The starting design is a 126-residue nanobody modelled against a bacterial GIY-YIG domain-containing protein.

Target sequence: MDPITCRKIEWRGPFSWPDYEKENGLPALPLEKGVYLQAFEYSGGYLIYAAGLTRRYFHTRFKEHTRSYLNGEYNILDVPSATSGIRKEHWHGWEYARNNRDEFEELRSALTPKINYQLCNFRIFVANLGAEPRIHERIESSIMNVLYTQLPPVAELPDRGMFLSKRKPTEQAIILENSCHSILWGLPRHLEI

Starting design: QVQLVESGGGLVQPGGSLRLSCAASGFGDIEKKIEVLGWFRQAPGQGLEAVAAIDVDDGSAYYADSVKGRFTISRDNSKNTLYLQMNSLRAEDTAVYYCAADEKTESDSEDPDEYWGQGTLVTVSS

Co-folded model of the target and the binder:
Amino acid sequence: MDPITCRKIEWRGPFSWPDYEKENGLPALPLEKGVYLQAFEYSGGYLIYAAGLTRRYFHTRFKEHTRSYLNGEYNILDVPSATSGIRKEHWHGWEYARNNRDEFEELRSALTPKINYQLCNFRIFVANLGAEPRIHERIESSIMNVLYTQLPPVAELPDRGMFLSKRKPTEQAIILENSCHSILWGLPRHLEI
Amino acid sequence: QVQLVESGGGLVQPGGSLRLSCAASGFGDIEKKIEVLGWFRQAPGQGLEAVAAIDVDDGSAYYADSVKGRFTISRDNSKNTLYLQMNSLRAEDTAVYYCAADEKTESDSEDPDEYWGQGTLVTVSS
Repeated sequence: MDPITCRKIEWRGPFSWPDYEKENGLPALPLEKGVYLQAFEYSGGYLIYAAGLTRRYFHTRFKEHTRSYLNGEYNILDVPSATSGIRKEHWHGWEYARNNRDEFEELRSALTPKINYQLCNFRIFVANLGAEPRIHERIESSIMNVLYTQLPPVAELPDRGMFLSKRKPTEQAIILENSCHSILWGLPRHLEI
Repeated sequence: QVQLVESGGGLVQPGGSLRLSCAASGFGDIEKKIEVLGWFRQAPGQGLEAVAAIDVDDGSAYYADSVKGRFTISRDNSKNTLYLQMNSLRAEDTAVYYCAADEKTESDSEDPDEYWGQGTLVTVSS
């Protein structure tokens, strides 16, 4: 019987969404690839909204996210509610948005300032475990799923509608030891992925 | 064939300046093929460090914290040459500097093809 592998991960942040650094006063994303968390400030720490990964530089991936947000492909939240731990949507994205493009176009001019405000108020945390993209997919999936199992606001705020690639039955479990200089509400110190 | 060739390295005193150049050839239309151009460095006995990068599509520049305000990355109008202007040089900037390019990919499920130059040595010493 092989021992369970333990991997340490340090989440660094908060960093700014690209192009908002002057407005929010946060440092730019580092010149790195890996896993990331999108979060909102809450109660002296941060509520995790989404986890993700990229095999490209973070800046490249987040520019794609900017285009998707501005095109209404993702959920658009009321930020004052989010930073108070309450999930309130201005626009429902994902499959709804794909089926209701005319509705978004009618609302686009009213939603655009709300989107920009959301991007400005995102707080980004990053980590990199090297060239291990399958492990990064499992980190993304495991973080989102563990958040969904908790009490509000931790379980309520996170995004839904994305595909999450869970550990396959043929893959060995790994224990992540999470660390961060900031409080990431609901992120356990030890997380099985 | 695709090549990146660095030049402009040398010996300079602390507080001095150097300008590195990277000539890119064999890419065809860089704006269709390349996502990011960048400068990396490796000091003696150290790992590789990203120094600066520029997004090919919109020209946005990004810097390591250790060089912000001292180094400037840019491209010329022909977009075949990448530059790194290094000012206020310090002993800790001594390294071999590499030009690098990441190819565009169609999805995040693929690692981008990477292209690297041979390196140019920068020595900052009294």

Residues are numbered sequentially along each chain, not by an antibody scheme. The nanobody meets a basic surface with acidic side chains. In CDR3, D102 and E114 form salt bridges with target K33, D111 with target R55, and D108 with target R56 and R61, although D108 also lies near the target's acidic E64. In CDR2, D55 and D58 pair with target K63, while Y62 hydrogen-bonds to that lysine and rests against target L31 and H59. CDR1 and the framework add packing on target L31, Y57 and T60.

All structures and effects here are computational: a prediction of the interface, rather than an experiment, decides each outcome. Each variant is compared with the baseline, the best design so far.

## Variant 1: S60→W and D102→H

Combining S60→W in CDR2 with D102→H in CDR3 leaves predicted affinity about the same. S60 only grazes target K63, whereas W60 packs against target H59. Position 102 trades its salt bridge to target K33 for a hydrogen bond and packing with target Y57. Binder Y62 loses its contacts with target H59 and K63, so gains and losses may cancel. The baseline stays.

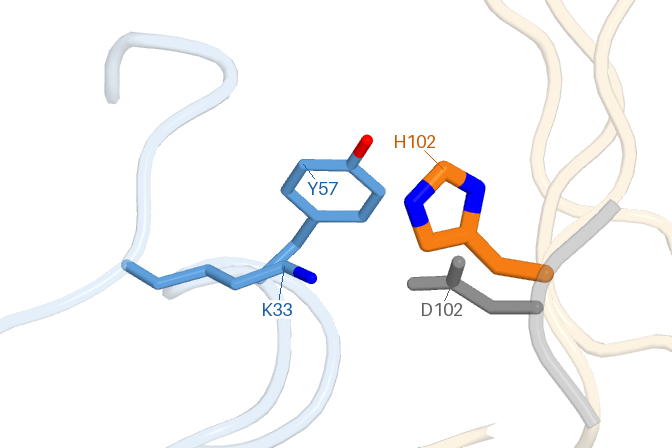
D102→H beside target K33 and Y57, with the old side chain gray, the new one orange and target residues blue. In every panel, a dashed line is a polar contact in that particular model; some don't hold up in repeat predictions, and the text doesn't count them.

## Variant 2: T105→V

With T105→V in CDR3, predicted binding is essentially unchanged. Valine replaces threonine's hydroxyl with a methyl group and turns a marginal contact with target R56 into packing. That seems to add little, and T105 is retained.

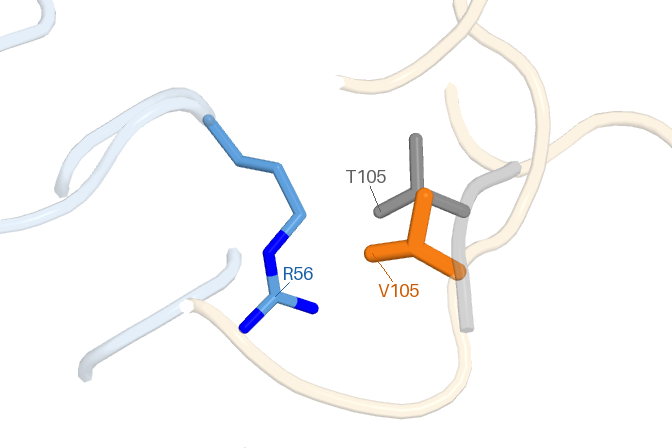
T105→V next to target R56.

## Variant 3: E35→R and Y62→A

E35→R in CDR1 and Y62→A in CDR2 are together predicted to impair binding severely. In the baseline, E35 lies against target T60 and Y62 spans target L31, H59 and K63. The variant cannot be placed reliably. Removing an aromatic ring or adding positive charge near a basic surface could each be responsible.

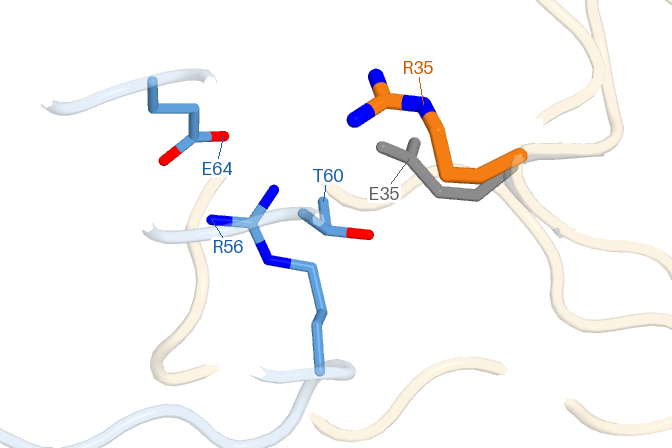
E35→R laid onto the baseline's pose, with target R56, T60 and E64.

## Variant 4: S109→H and E110→V

Predicted affinity rises with the CDR3 mutations S109→H and E110→V. S109 makes a backbone hydrogen bond with target R55. The larger histidine reaches target L53 and E137, packing against both and hydrogen-bonding to the glutamate. Binder D108 now bonds to target R55 backbone to backbone, while position 110 only brushes that arginine before and after. The contacts point to H109, although this pair alone cannot separate the two mutations. Both enter the baseline.

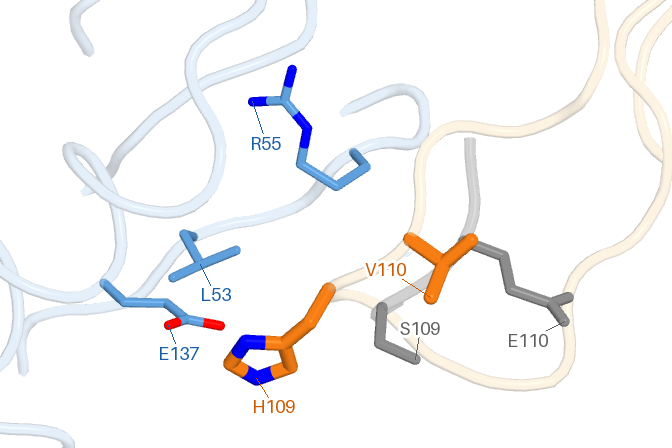
S109→H and E110→V with target L53, R55 and E137.

## Variant 5: D111→E

D111→E in CDR3 makes predicted binding weaker. Glutamate keeps the salt bridge with target R55 and packs against it, but binder D108 loses its backbone hydrogen bond to the same residue. The extra methylene may push the loop out of position, a reminder that conserving charge need not conserve geometry.

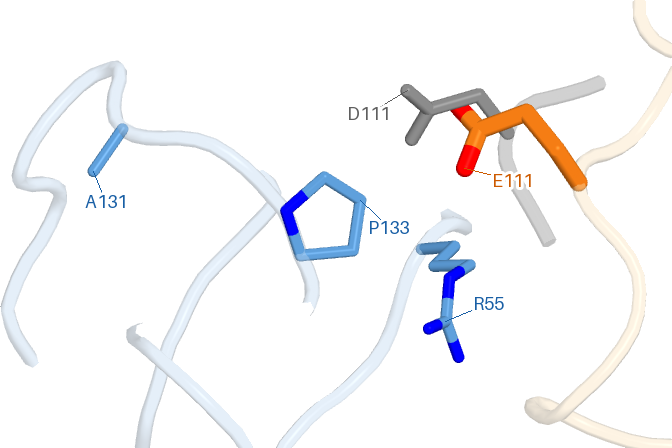
D111→E near target R55, A131 and P133.

## Variant 6: D58→E and P112→E

When D58→E in CDR2 accompanies P112→E in CDR3, predicted affinity falls sharply. The baseline's D58 pairs with target K63, and P112 rests on target R55. No dependable complex emerges for the variant. Losing proline's rigidity might loosen CDR3, but the longer acid at 58 cannot be ruled out.

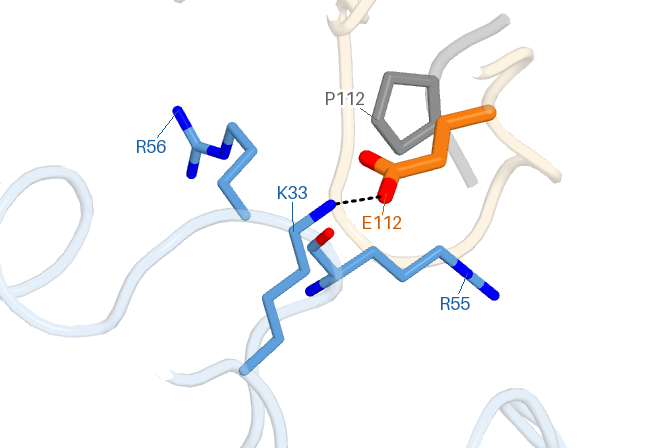
P112→E with target K33, R55 and R56.

## Variant 7: S60→N and T105→R

Predicted binding is much weaker with S60→N in CDR2 and T105→R in CDR3. In this baseline, S60 hydrogen-bonds to target K63 and T105 just reaches target R56. The variant's placement is uncertain, so repulsion between R105 and the target's arginines is only a possibility, as is a disturbed bond at 60.

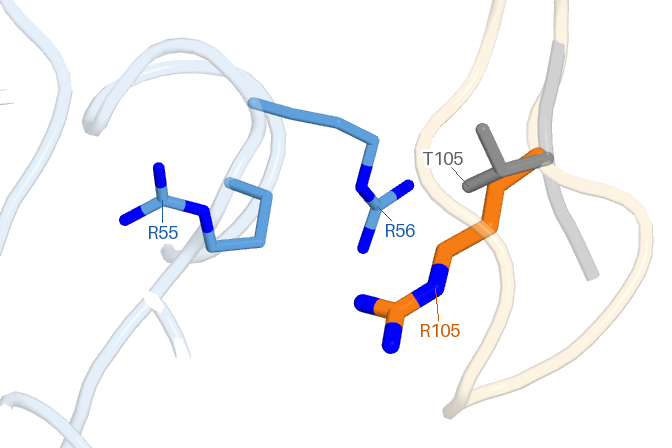
T105→R laid onto the baseline's pose, beside target R55 and R56.

## Variant 8: D58→T and D111→S

D58→T in CDR2 plus D111→S in CDR3 gives far lower predicted affinity. The aspartates form salt bridges with target K63 and R55, respectively, which neutral hydroxyl groups cannot reproduce. Lost charge attraction is a plausible cause, though there is no trustworthy structure to check it against.

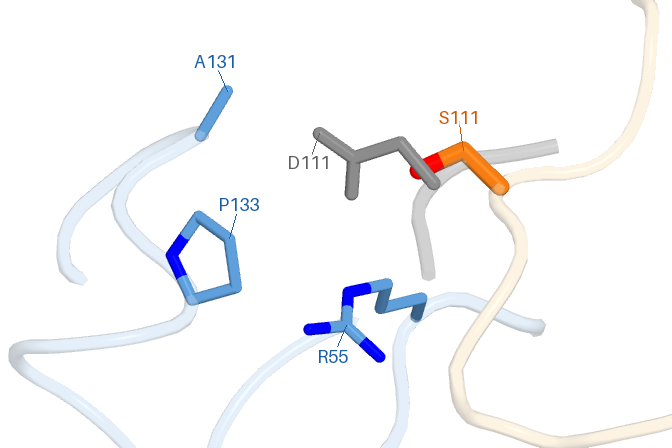
D111→S near target R55, A131 and P133.

## Variant 9: V36→Q and D108→E

Pairing V36→Q in CDR1 with D108→E in CDR3 is predicted to impair binding. Q36 preserves the packing on target Y57 and adds a hydrogen bond to target T60, but binder E35 loses its contact there. E108 gains a hydrogen bond to target T54 and keeps the salt bridge with target R56, while losing the one with target R61. It remains close to the like-charged target E64. The new bonds apparently do not repay the losses.

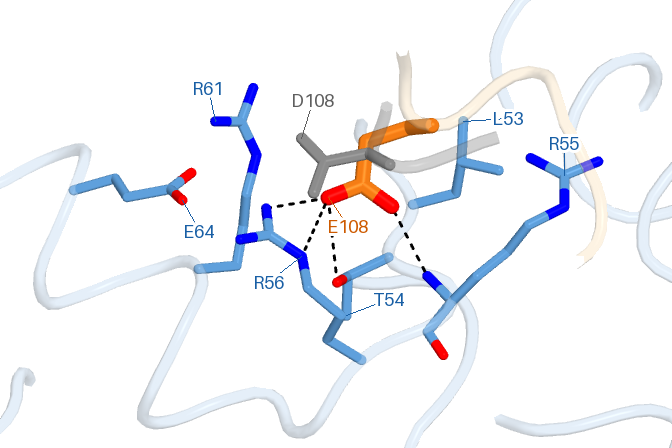
D108→E among target L53, T54, R55, R56, R61 and E64.

## Variant 10: D57→S and V110→E

Predicted affinity holds steady with D57→S in CDR2 and V110→E in CDR3. Neither residue at 57 makes a consistent target contact, and both at 110 only skim target R55. Restoring E110 has no apparent cost, which supports H109 as the source of the gain in variant 4. The baseline keeps D57 and V110.

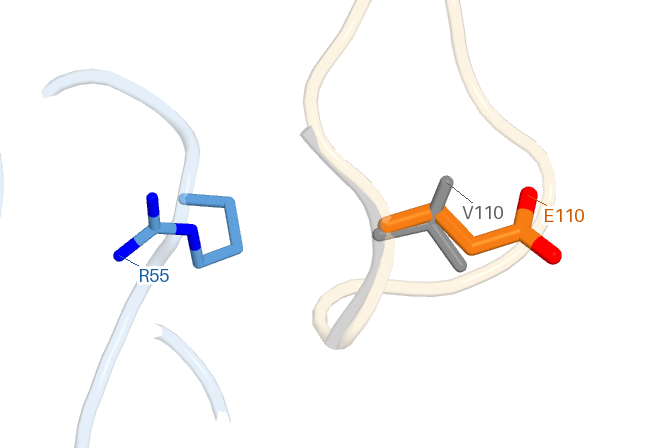
V110→E beside target R55.

## Variant 11: V110→G

With V110→G alone in CDR3, predicted affinity falls steeply. Valine hardly touches target R55, so its contacts do not explain why the variant has no reliable binding position. Since both valine and glutamate are tolerated, glycine's greater backbone freedom may be unsettling the loop.

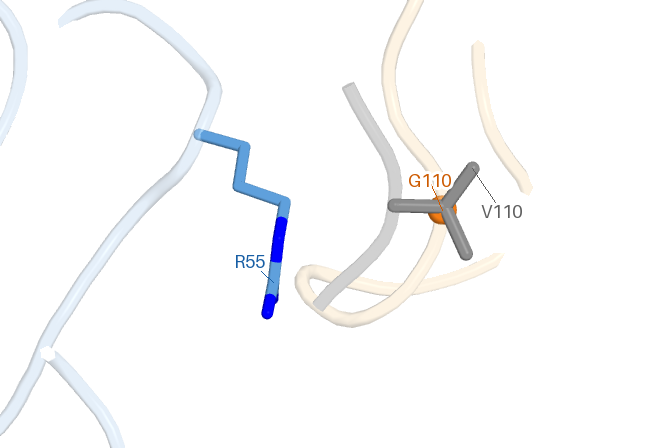
V110→G beside target R55.

## Variant 12: A53→V and D58→Y

The CDR2 mutations A53→V and D58→Y leave predicted binding much as it is. V53 keeps alanine's contact with target L31 and also reaches target Y57. Y58 replaces a salt bridge to target K63 with packing on target K63 and R67. Binder D55 and Y62 lose their bonds to that lysine too, though D55 gains one to target T60. The added contacts may offset the lost ones, and neither mutation is kept.

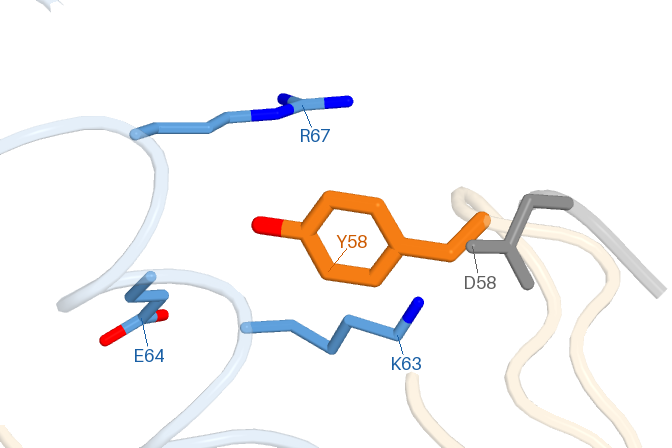
D58→Y with target K63, E64 and R67.

## Variant 13: Y62→T and H109→L

For Y62→T in CDR2 with H109→L in CDR3, predicted affinity is far lower. Threonine lacks the reach that brings tyrosine to target H59 and K63, and leucine cannot make histidine's hydrogen bond to target E137. Either could matter, and the modelled complex is too uncertain to tell.

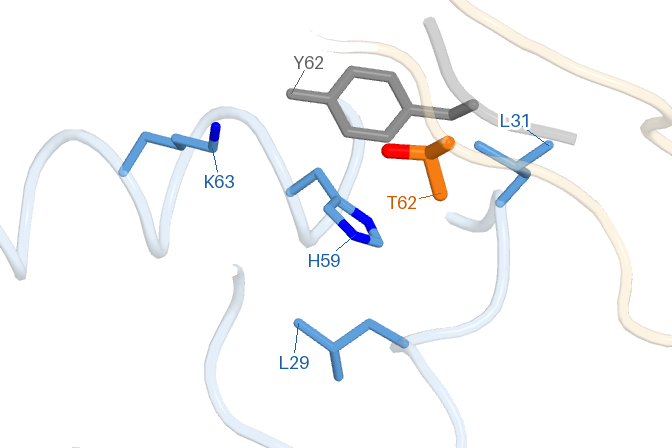
Y62→T with target L29, L31, H59 and K63.

## Variant 14: D108→F

D108→F in CDR3 is predicted to improve binding greatly. Phenylalanine gives up the salt bridges to target R56 and R61, packs against target L53 and R61, and retains the backbone hydrogen bond with target R55. Binder H109 loses contact with target L53, and binder E35 loses a salt bridge to target R56.

The ring probably suits the nonpolar surface offered by leucine and the arginine's long side chain. It also removes the negative charge that both aspartate and glutamate hold near target E64. F108 joins the baseline.

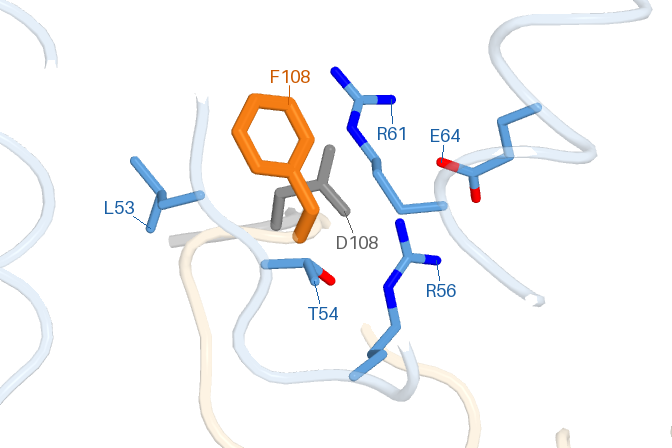
D108→F among target L53, T54, R56, R61 and E64.

## Variant 15: Y62→N and D111→S

Y62→N in CDR2 and D111→S in CDR3 make predicted binding far weaker. N62 still touches target L31 and H59, but its hydrogen bond goes to target H59 instead of K63. S111 loses the salt bridge and most of the contact with target R55, and binder H109 no longer hydrogen-bonds to target E137. These losses plausibly add up, though each mutation's share is unknown.

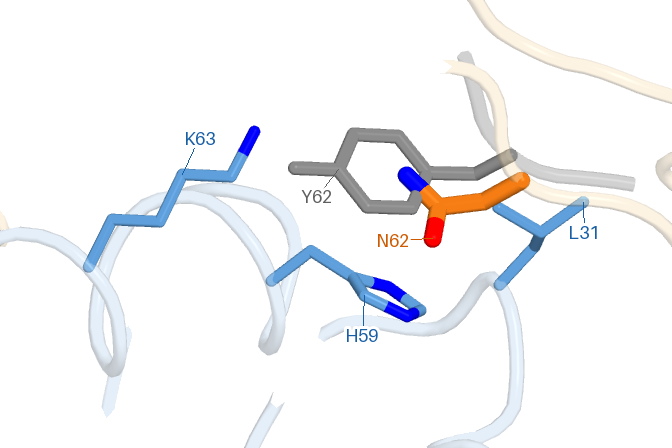
Y62→N with target L31, H59 and K63.

## Variant 16: E35→L and A53→Y

Predicted affinity is much lower with E35→L in CDR1 and A53→Y in CDR2. In the baseline, E35 rests on target T60 and A53 lightly touches target L31. The variant yields no credible arrangement. Tyrosine may crowd a site that accommodates alanine or valine, or losing the acid at 35 may be costly.

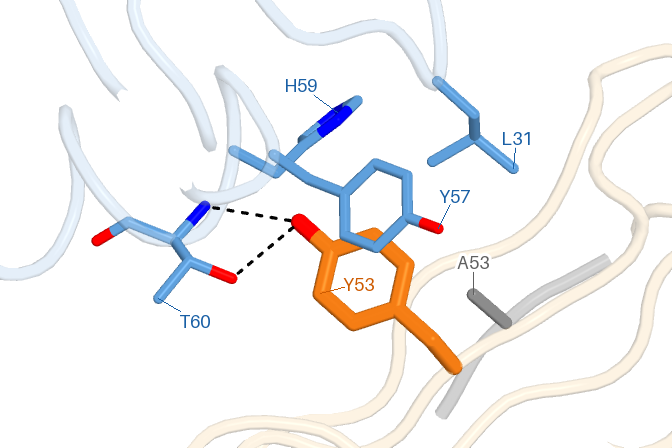
A53→Y with target L31, Y57, H59 and T60.

## The final design and what the target favors

Variant 14 ranks best overall, carrying S109→H, E110→V and D108→F. Its interface is confidently modelled, and its predicted binding is far stronger than that of the starting design.

Final sequence: QVQLVESGGGLVQPGGSLRLSCAASGFGDIEKKIEVLGWFRQAPGQGLEAVAAIDVDDGSAYYADSVKGRFTISRDNSKNTLYLQMNSLRAEDTAVYYCAADEKTESFHVDPDEYWGQGTLVTVSS

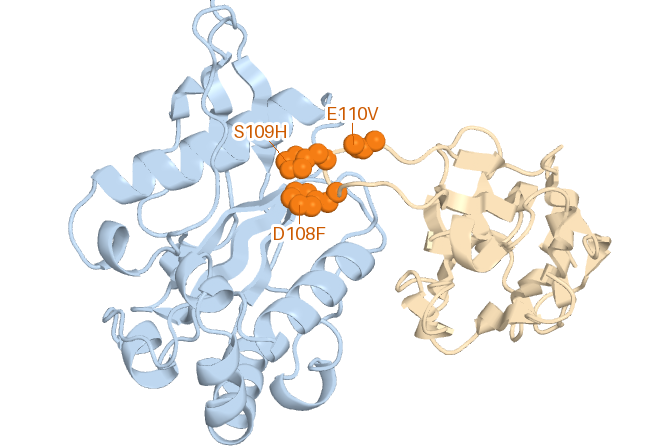
The final complex, with the target pale blue, the binder pale orange and side chains that differ from the start as orange spheres.

The predictions favor an aromatic ring over an acid at binder position 108, against target L53 and R61, and a histidine at 109 that can hydrogen-bond to target E137. Around them, the best design keeps acids facing basic residues: a short aspartate at 111 for target R55, D102 and E114 for target K33, and D58 for target K63. Those at 58 and 102 appear replaceable when new packing accompanies the change. Tyrosine at binder position 62, lying on target L31 and H59, looks worth preserving, although it is only ever replaced alongside another mutation.

The clearest things to avoid in the binder are glycine at 110 and a longer acid at 111. Less certainly, because the evidence comes from paired mutations, the predictions also disfavor arginine at 35 or 105, a bulky ring at 53, serine at 111 and loss of the proline at 112.